The starting design is a helical minibinder of 85 residues, set against a DUF4174 domain-containing protein from Haliscomenobacter sp. The structures are computed, and every statement about binding is a prediction from those models rather than a measurement.

Target sequence: MHMLHYNRSSSFHFIYFIALGVLGSSTLFAQQLDPYRWKNRVLLIFAPDLPDNRLVDQLSLLDAERAGLADRDLKVLVLTPKGNIEFSAADSRHLYEVYKVGKETFMVILIGKDGTAKLRTKQPIAPAVLFDTIDAMPMRQAEKKRK

Starting design: DEYAERLEELLEEIEKKLSKVKDIKDIALLKKFRRIASFLLSNGLFEVFLAIFRKAIEQIKDEKEREELMKLLEEAEKILKEKRR

Backbone model:
Amino acid sequence: MHMLHYNRSSSFHFIYFIALGVLGSSTLFAQQLDPYRWKNRVLLIFAPDLPDNRLVDQLSLLDAERAGLADRDLKVLVLTPKGNIEFSAADSRHLYEVYKVGKETFMVILIGKDGTAKLRTKQPIAPAVLFDTIDAMPMRQAEKKRK
Amino acid sequence: DEYAERLEELLEEIEKKLSKVKDIKDIALLKKFRRIASFLLSNGLFEVFLAIFRKAIEQIKDEKEREELMKLLEEAEKILKEKRR
Repeated sequence: MHMLHYNRSSSFHFIYFIALGVLGSSTLFAQQLDPYRWKNRVLLIFAPDLPDNRLVDQLSLLDAERAGLADRDLKVLVLTPKGNIEFSAADSRHLYEVYKVGKETFMVILIGKDGTAKLRTKQPIAPAVLFDTIDAMPMRQAEKKRK
Repeated sequence: DEYAERLEELLEEIEKKLSKVKDIKDIALLKKFRRIASFLLSNGLFEVFLAIFRKAIEQIKDEKEREELMKLLEEAEKILKEKRR
């Protein structure tokens, strides 16, 4: 198969090759969040330890807006360097590496239904900012017309 | 799901018993966690709940109360480990 160019992985002639490369390099990442892709938006909350005041503050803000979370299919996941019930320590380390989060850093990241990061901050995010960001997405606007 | 139902029963019992403890040294942080305990349970954030309350239980001075709550917490942890498999 010498149809491949020696270009970087961005060559258009190698869509099949790019897809294999993405699966090879991101399969662990994709597998970890795959249950949510095209079903849910995900709010990843990285905390250096449990308990953490910023984590509690973020969860308290989200608790006040439960209906808005549900209406937007937003799932909340909490990660620590040691893993949790949904992710082994190895899976958690991989997510830390992919999103470039330090083990002592508090970080909040919004992931769209397409699996890409939309927001990133080292502080709790106000629900209004989350909702405004989600509501501007074309997929969200299509969802609202069906409802 | 029988696992989810039993787990939620145990976590609710822990929450109720812990809410009656008045000798925890970090009351402000515990009050914040208790205000969101229902949210943690309803959103499937059980590990966060257990870790938060484990630290609170460890601070209880009354040995009998501490041991009773820790026994319930350990039962919940076993259920969570079985679900992880």

From the binder's second helix, K32 and F33 rest on the target's V56, I36 meets its L59, S60 and D63, and F39 lies across its L62, D63, R66 and L69. The binder's loop residue L45 covers the target's V78.

From the third helix, V48 and A51 share the target's L50, with V48 also reaching its L55 and V78, while K55 lies against the target's P51 and forms a salt bridge with its D49. The binder's E47, L80 and R84 gather around the target loop bearing N84 and I85. Each trial tests a mutation against the parent sequence, meaning the best design so far.

## Trial 1: Position 84

What the mutation of R to A at position 84 does to predicted binding is strengthen it. Near the end of the binder's fourth helix, arginine hydrogen bonds to the backbone of the target's N84 and touches its I85. Alanine gives up the bond but keeps the I85 contact, suggesting that a nonpolar group suits this spot better than a long, charged one. A84 enters the parent sequence.

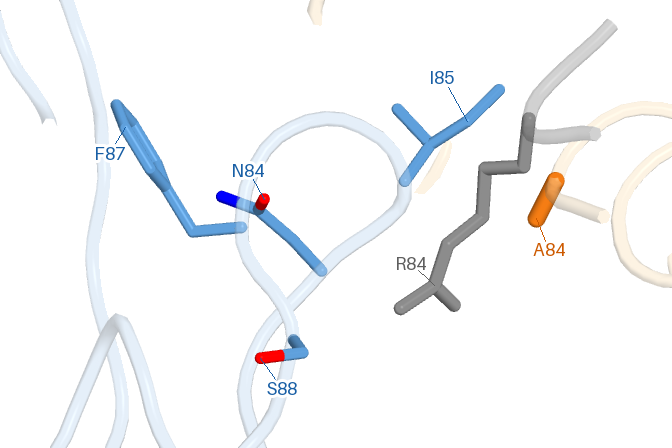
R to A at binder position 84, with the old side chain gray, the new one orange, and target residues N84, I85, F87 and S88 blue. Here and below, any dashes link polar atoms that lie close in one sampled model; a bond that most other predictions lack is treated as absent in the text.

## Trial 2: Position 55

Introduced into the binder, K to R at position 55 gives a predicted affinity that is conserved. Both side chains extend from the third helix to the target's P51, although the binder's A84 slips off the target's I85 in the variant. One long, positive residue apparently serves as well as the other, and K55 stays.

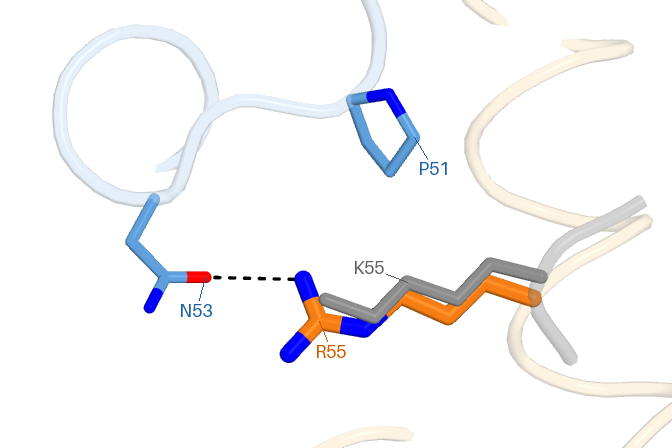
K to R at binder position 55, with target residues P51 and N53.

## Trial 3: Position 46

The variant with F to E at position 46 is predicted to bind far worse. Neither residue makes steady contact with the target, and the neighboring binder residue E47 even gains a contact with the target's L50, so the contacts do not explain the loss. The ring may support the start of the third helix in a way a charged group cannot. F46 is retained.

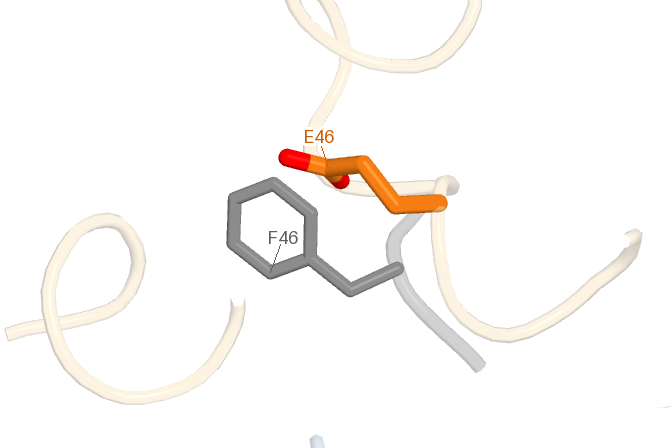
F to E at binder position 46, with no target residue near enough to draw.

## Trial 4: Position 43

Computationally, the binder carrying N to K at position 43 compares very unfavorably with the parent sequence. Asparagine, at the end of the second helix, only grazes the target's K75, yet with lysine the model finds no reliable placement for the binder. Repulsion between the lysines is one possible cause, and disturbance of the helix end is another. N43 stays.

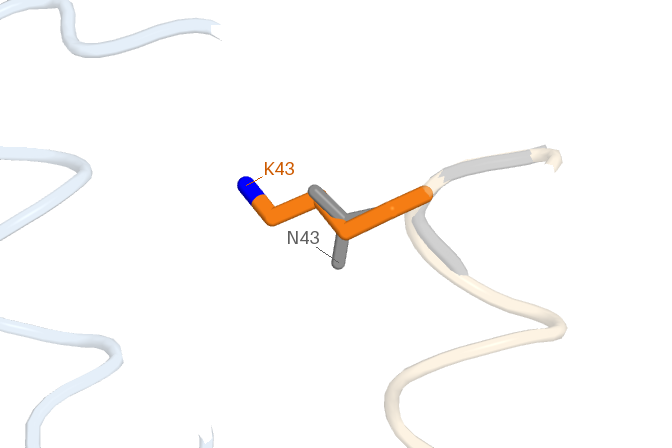
N to K at binder position 43, with no target residue near enough to draw.

## Trial 5: Position 38

With S to A at position 38, the binder is predicted to be on par with the parent sequence. Serine, in the second helix, hydrogen bonds to the target's R66, which alanine merely brushes. The binder's I52 also trades the target's V56 for its P51. The hydrogen bond seems dispensable, but removing it brings no gain, so the mutation is dropped.

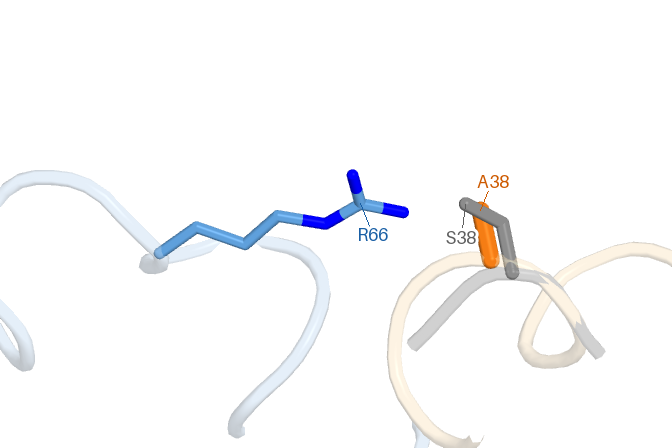
S to A at binder position 38, with target residue R66.

## Trial 6: Position 35

R to D at position 35 against the parent sequence is a tie in predicted binding. From the second helix, arginine skims the target's S60 and D63. Aspartate skims only D63, and the binder's I52 loses touch with the target's V56. Tolerance of a charge reversal near an acidic residue suggests that this position is peripheral. R35 remains.

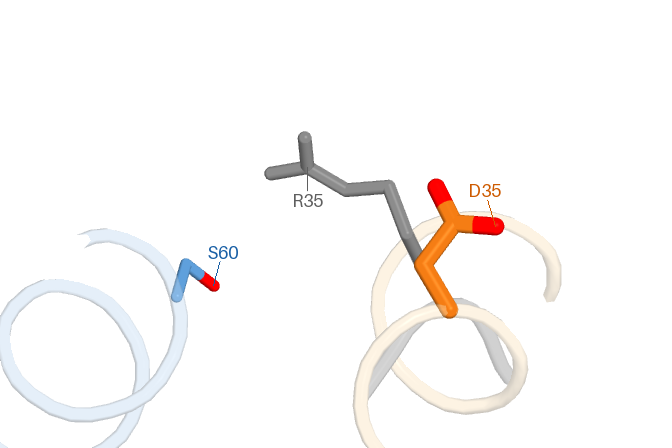
R to D at binder position 35, with target residue S60.

## Trial 7: Position 36

What I to N at position 36 does to modelled binding is weaken it sharply. Isoleucine in the second helix spans the target's L59, S60 and D63, whereas asparagine keeps only D63. The binder's L29 replaces its K32 on the target's V56, and its V48 leaves the target's V78 and picks up L59. A polar amide is probably a poor cover for the hydrophobic L59, and the new contacts do not compensate. I36 is kept.

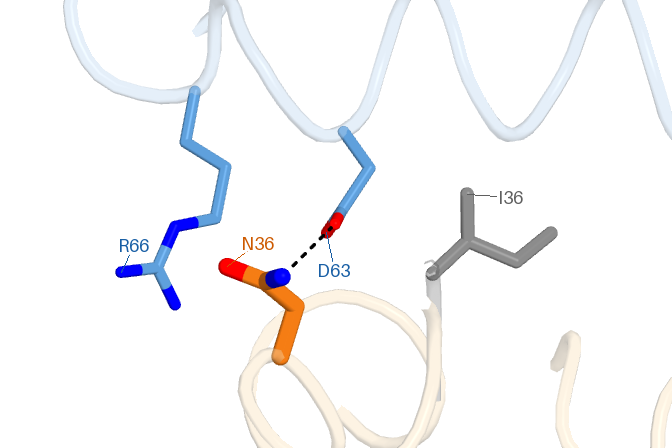
I to N at binder position 36, with the old binder laid onto the new pose and target residues D63 and R66 drawn.

## Trial 8: Position 40

Introduced into the second helix, L to V at position 40 gives a computed affinity that is compromised. Both residues make only glancing contact with the target's L59, so the contacts offer no explanation. Valine is shorter and less suited to helices, and may give the binding face poorer support. The parent sequence keeps L40.

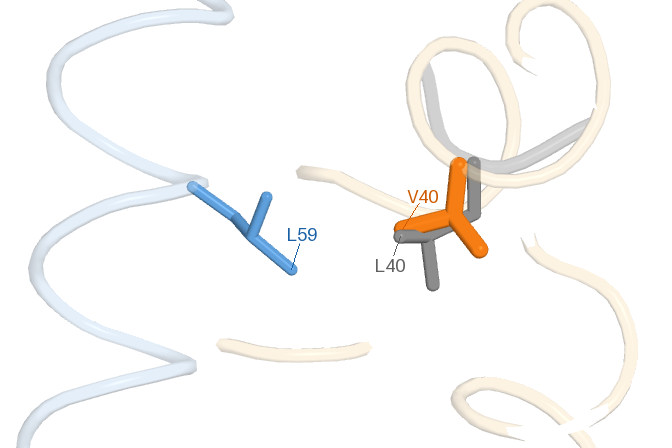
L to V at binder position 40, with target residue L59.

## Trial 9: Position 30

The variant with L to A at position 30 probably binds about as well as the parent sequence, according to the model. This second-helix position has no lasting target contact with either residue, although the binder's A84 loses the target's I85. The leucine's bulk appears unnecessary for binding, but with no gain from alanine, L30 stays.

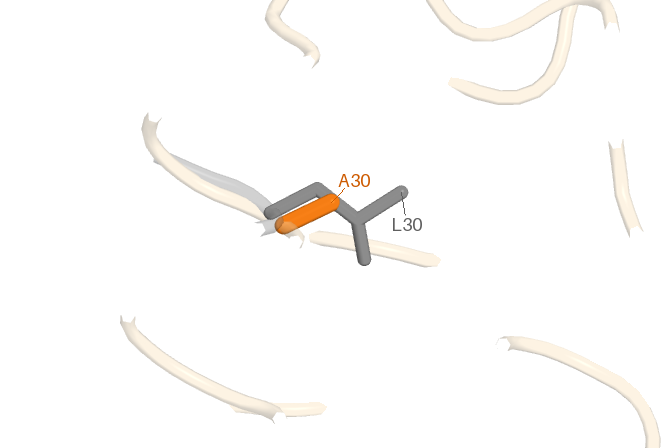
L to A at binder position 30, with no target residue near enough to draw.

## Trial 10: Position 38

Computationally, the binder carrying S to W at position 38 compares favorably with the parent sequence. The hydrogen bond to the target's R66 disappears, and tryptophan makes no steady target contact. The binder's F39, however, now reaches the target's L59, while its I52 leaves the target's V56. Since alanine also removes the bond without a benefit, the gain may come from the large ring influencing how its neighbors sit. W38 joins the parent sequence.

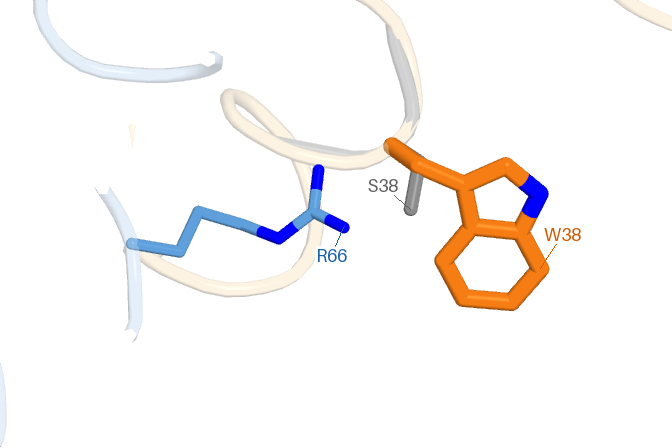
S to W at binder position 38, with target residue R66.

## Trial 11: Position 45

With L to F at position 45, the design is predicted to be a much poorer binder than the parent sequence. Leucine, in the loop between the second and third helices, sits on the target's strand residue V78. Phenylalanine reaches the target's V76 as well, but the binder shifts and its A84 loses the target's I85. The ring is probably too bulky to fit without displacing the binder. L45 is retained.

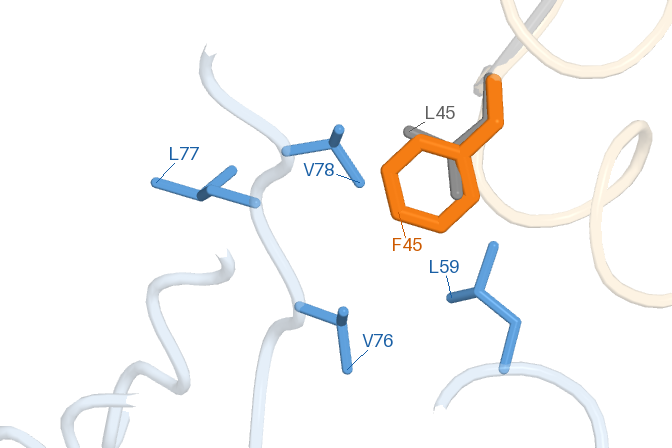
L to F at binder position 45, with the old binder laid onto the new pose and target residues L59, V76, L77 and V78 drawn.

## Trial 12: Position 80

L to A at position 80 against the parent sequence gives a large predicted advantage to the parent. Both residues touch the target's I85 from the fourth helix, and the variant adds a contact between the binder's W38 and the target's R66. Touching is evidently not enough, and a methyl group probably buries much less of I85 than leucine does. L80 stays.

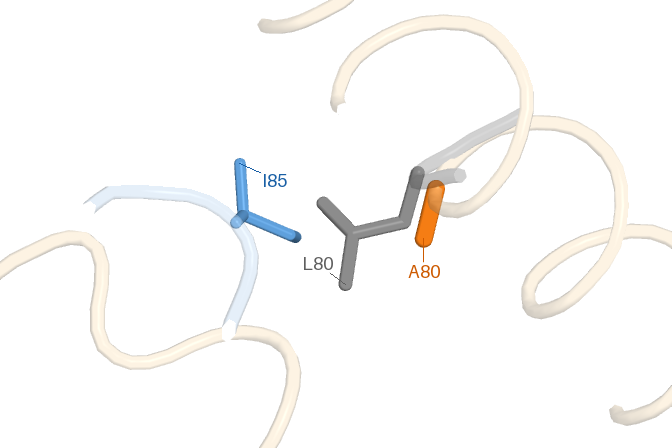
L to A at binder position 80, with target residue I85.

## Trial 13: Position 52

What I to D at position 52 does to predicted binding is weaken it severely. Isoleucine in the third helix lightly touches the target's L50, P51 and V56, all nonpolar. With aspartate, no dependable binding arrangement emerges, plausibly because a charge is costly to bury in such surroundings. I52 is kept.

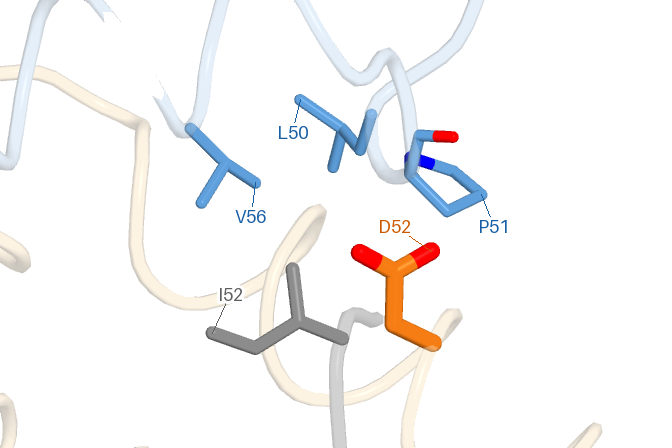
I to D at binder position 52, with the variant laid onto the earlier design's pose and target residues L50, P51 and V56 drawn.

## Trial 14: Position 84

Introduced into the binder, A to L at position 84 gives a predicted affinity that is improved. Leucine keeps alanine's contact with the target's I85, and the binder's F46 now meets I85 too, although its F39 loses the target's L59. The progression from arginine to alanine to leucine suggests that this site prefers a nonpolar side chain large enough to help enclose I85. L84 is carried forward.

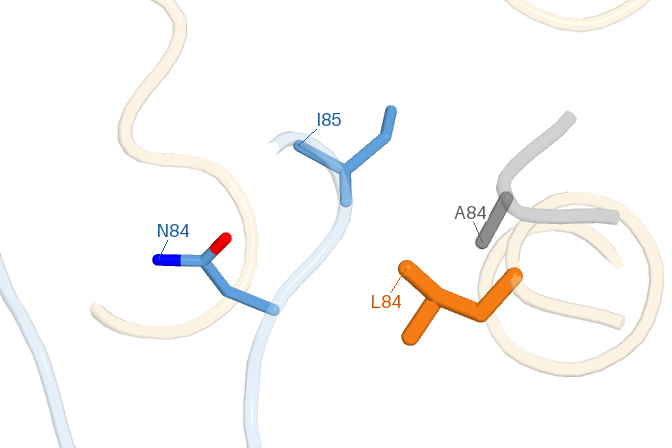
A to L at binder position 84, with target residues N84 and I85.

## Trial 15: Position 1

The variant with D to S at position 1 is expected to bind about equally well. Neither residue holds a contact with the target from the binder's amino terminus, so the lost charge probably matters little. The parent sequence is unchanged.

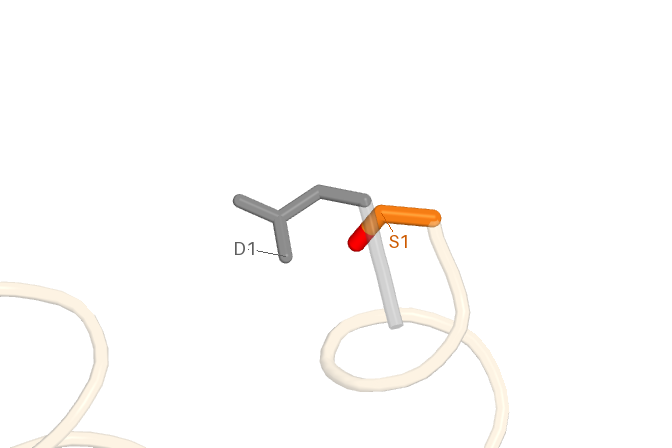
D to S at binder position 1, with no target residue near enough to draw.

## Trial 16: Position 83

Computationally, the binder carrying K to A at position 83 fares far worse than the parent sequence. Lysine in the fourth helix has no steady target contact, and alanine only just reaches the target's I85, leaving the loss unexplained by contacts. Lysine might help position nearby binder side chains. K83 stays.

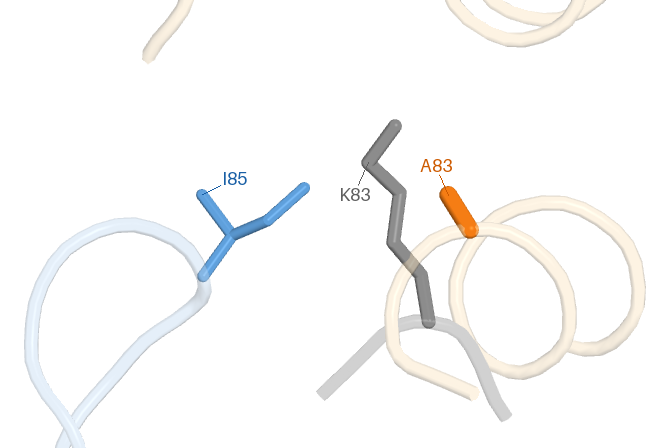
K to A at binder position 83, with target residue I85.

## Trial 17: Position 47

With E to D at position 47, predicted binding is much poorer than for the parent sequence. From the third helix, both acids lie against the target's N84 and I85 and hydrogen bond to the I85 backbone, but in the variant the binder's F46 loses I85. Aspartate is one carbon shorter, so it may keep the bond at the expense of the surrounding fit. E47 is retained.

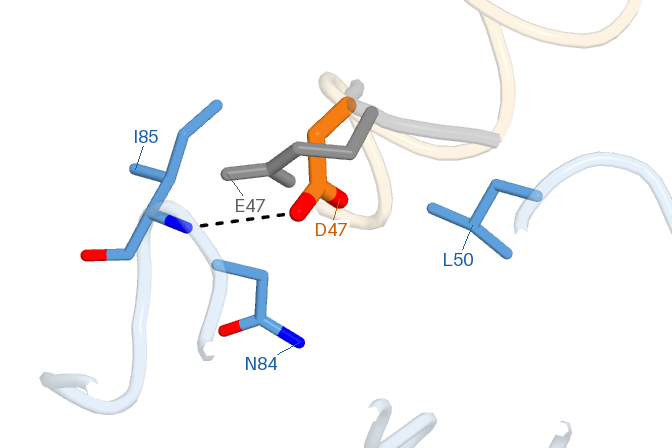
E to D at binder position 47, with target residues L50, N84 and I85.

## The final design

The best design is the one from trial 14. It differs from the start by S to W at position 38 and R to L at position 84, and is predicted to bind far better, with a confidently modelled interface.

Final sequence: DEYAERLEELLEEIEKKLSKVKDIKDIALLKKFRRIAWFLLSNGLFEVFLAIFRKAIEQIKDEKEREELMKLLEEAEKILKEKLR

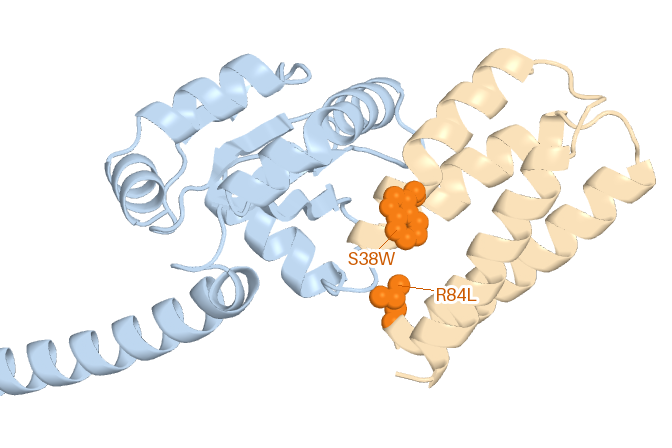
The whole final complex, with the target pale blue, the binder pale orange, and the side chains that differ from the start as orange spheres.

## What this target wants

The predictions favor hydrophobic coverage of the target's I85 by the binder's F46, L80 and L84, with E47 bonded to the I85 backbone. Leucine outperforms alanine at both 80 and 84, and position 47 prefers the length of glutamate.

Along the target's helical face, the binder's hydrophobic I36 and aromatic F39 supply broad contact, while K32 and F33 cover the target's V56 and K32 pairs with its D57. The binder's L45, V48 and A51 provide aliphatic cover for the surface formed by the target's L50, P51, L55 and V78. Of these binder positions, only 36 and 45 are tested directly.

Little direct contact does not make a position free to change: the models favor tryptophan at binder position 38 and retention of L40, N43, I52 and K83. Binder positions 1, 30, 35 and 55 tolerate the substitutions tried. The predictions argue against a polar residue at 36, an aromatic ring at 45, a negative charge at 46 or 52, lysine at 43, and shortened side chains at 40, 47, 80 and 83.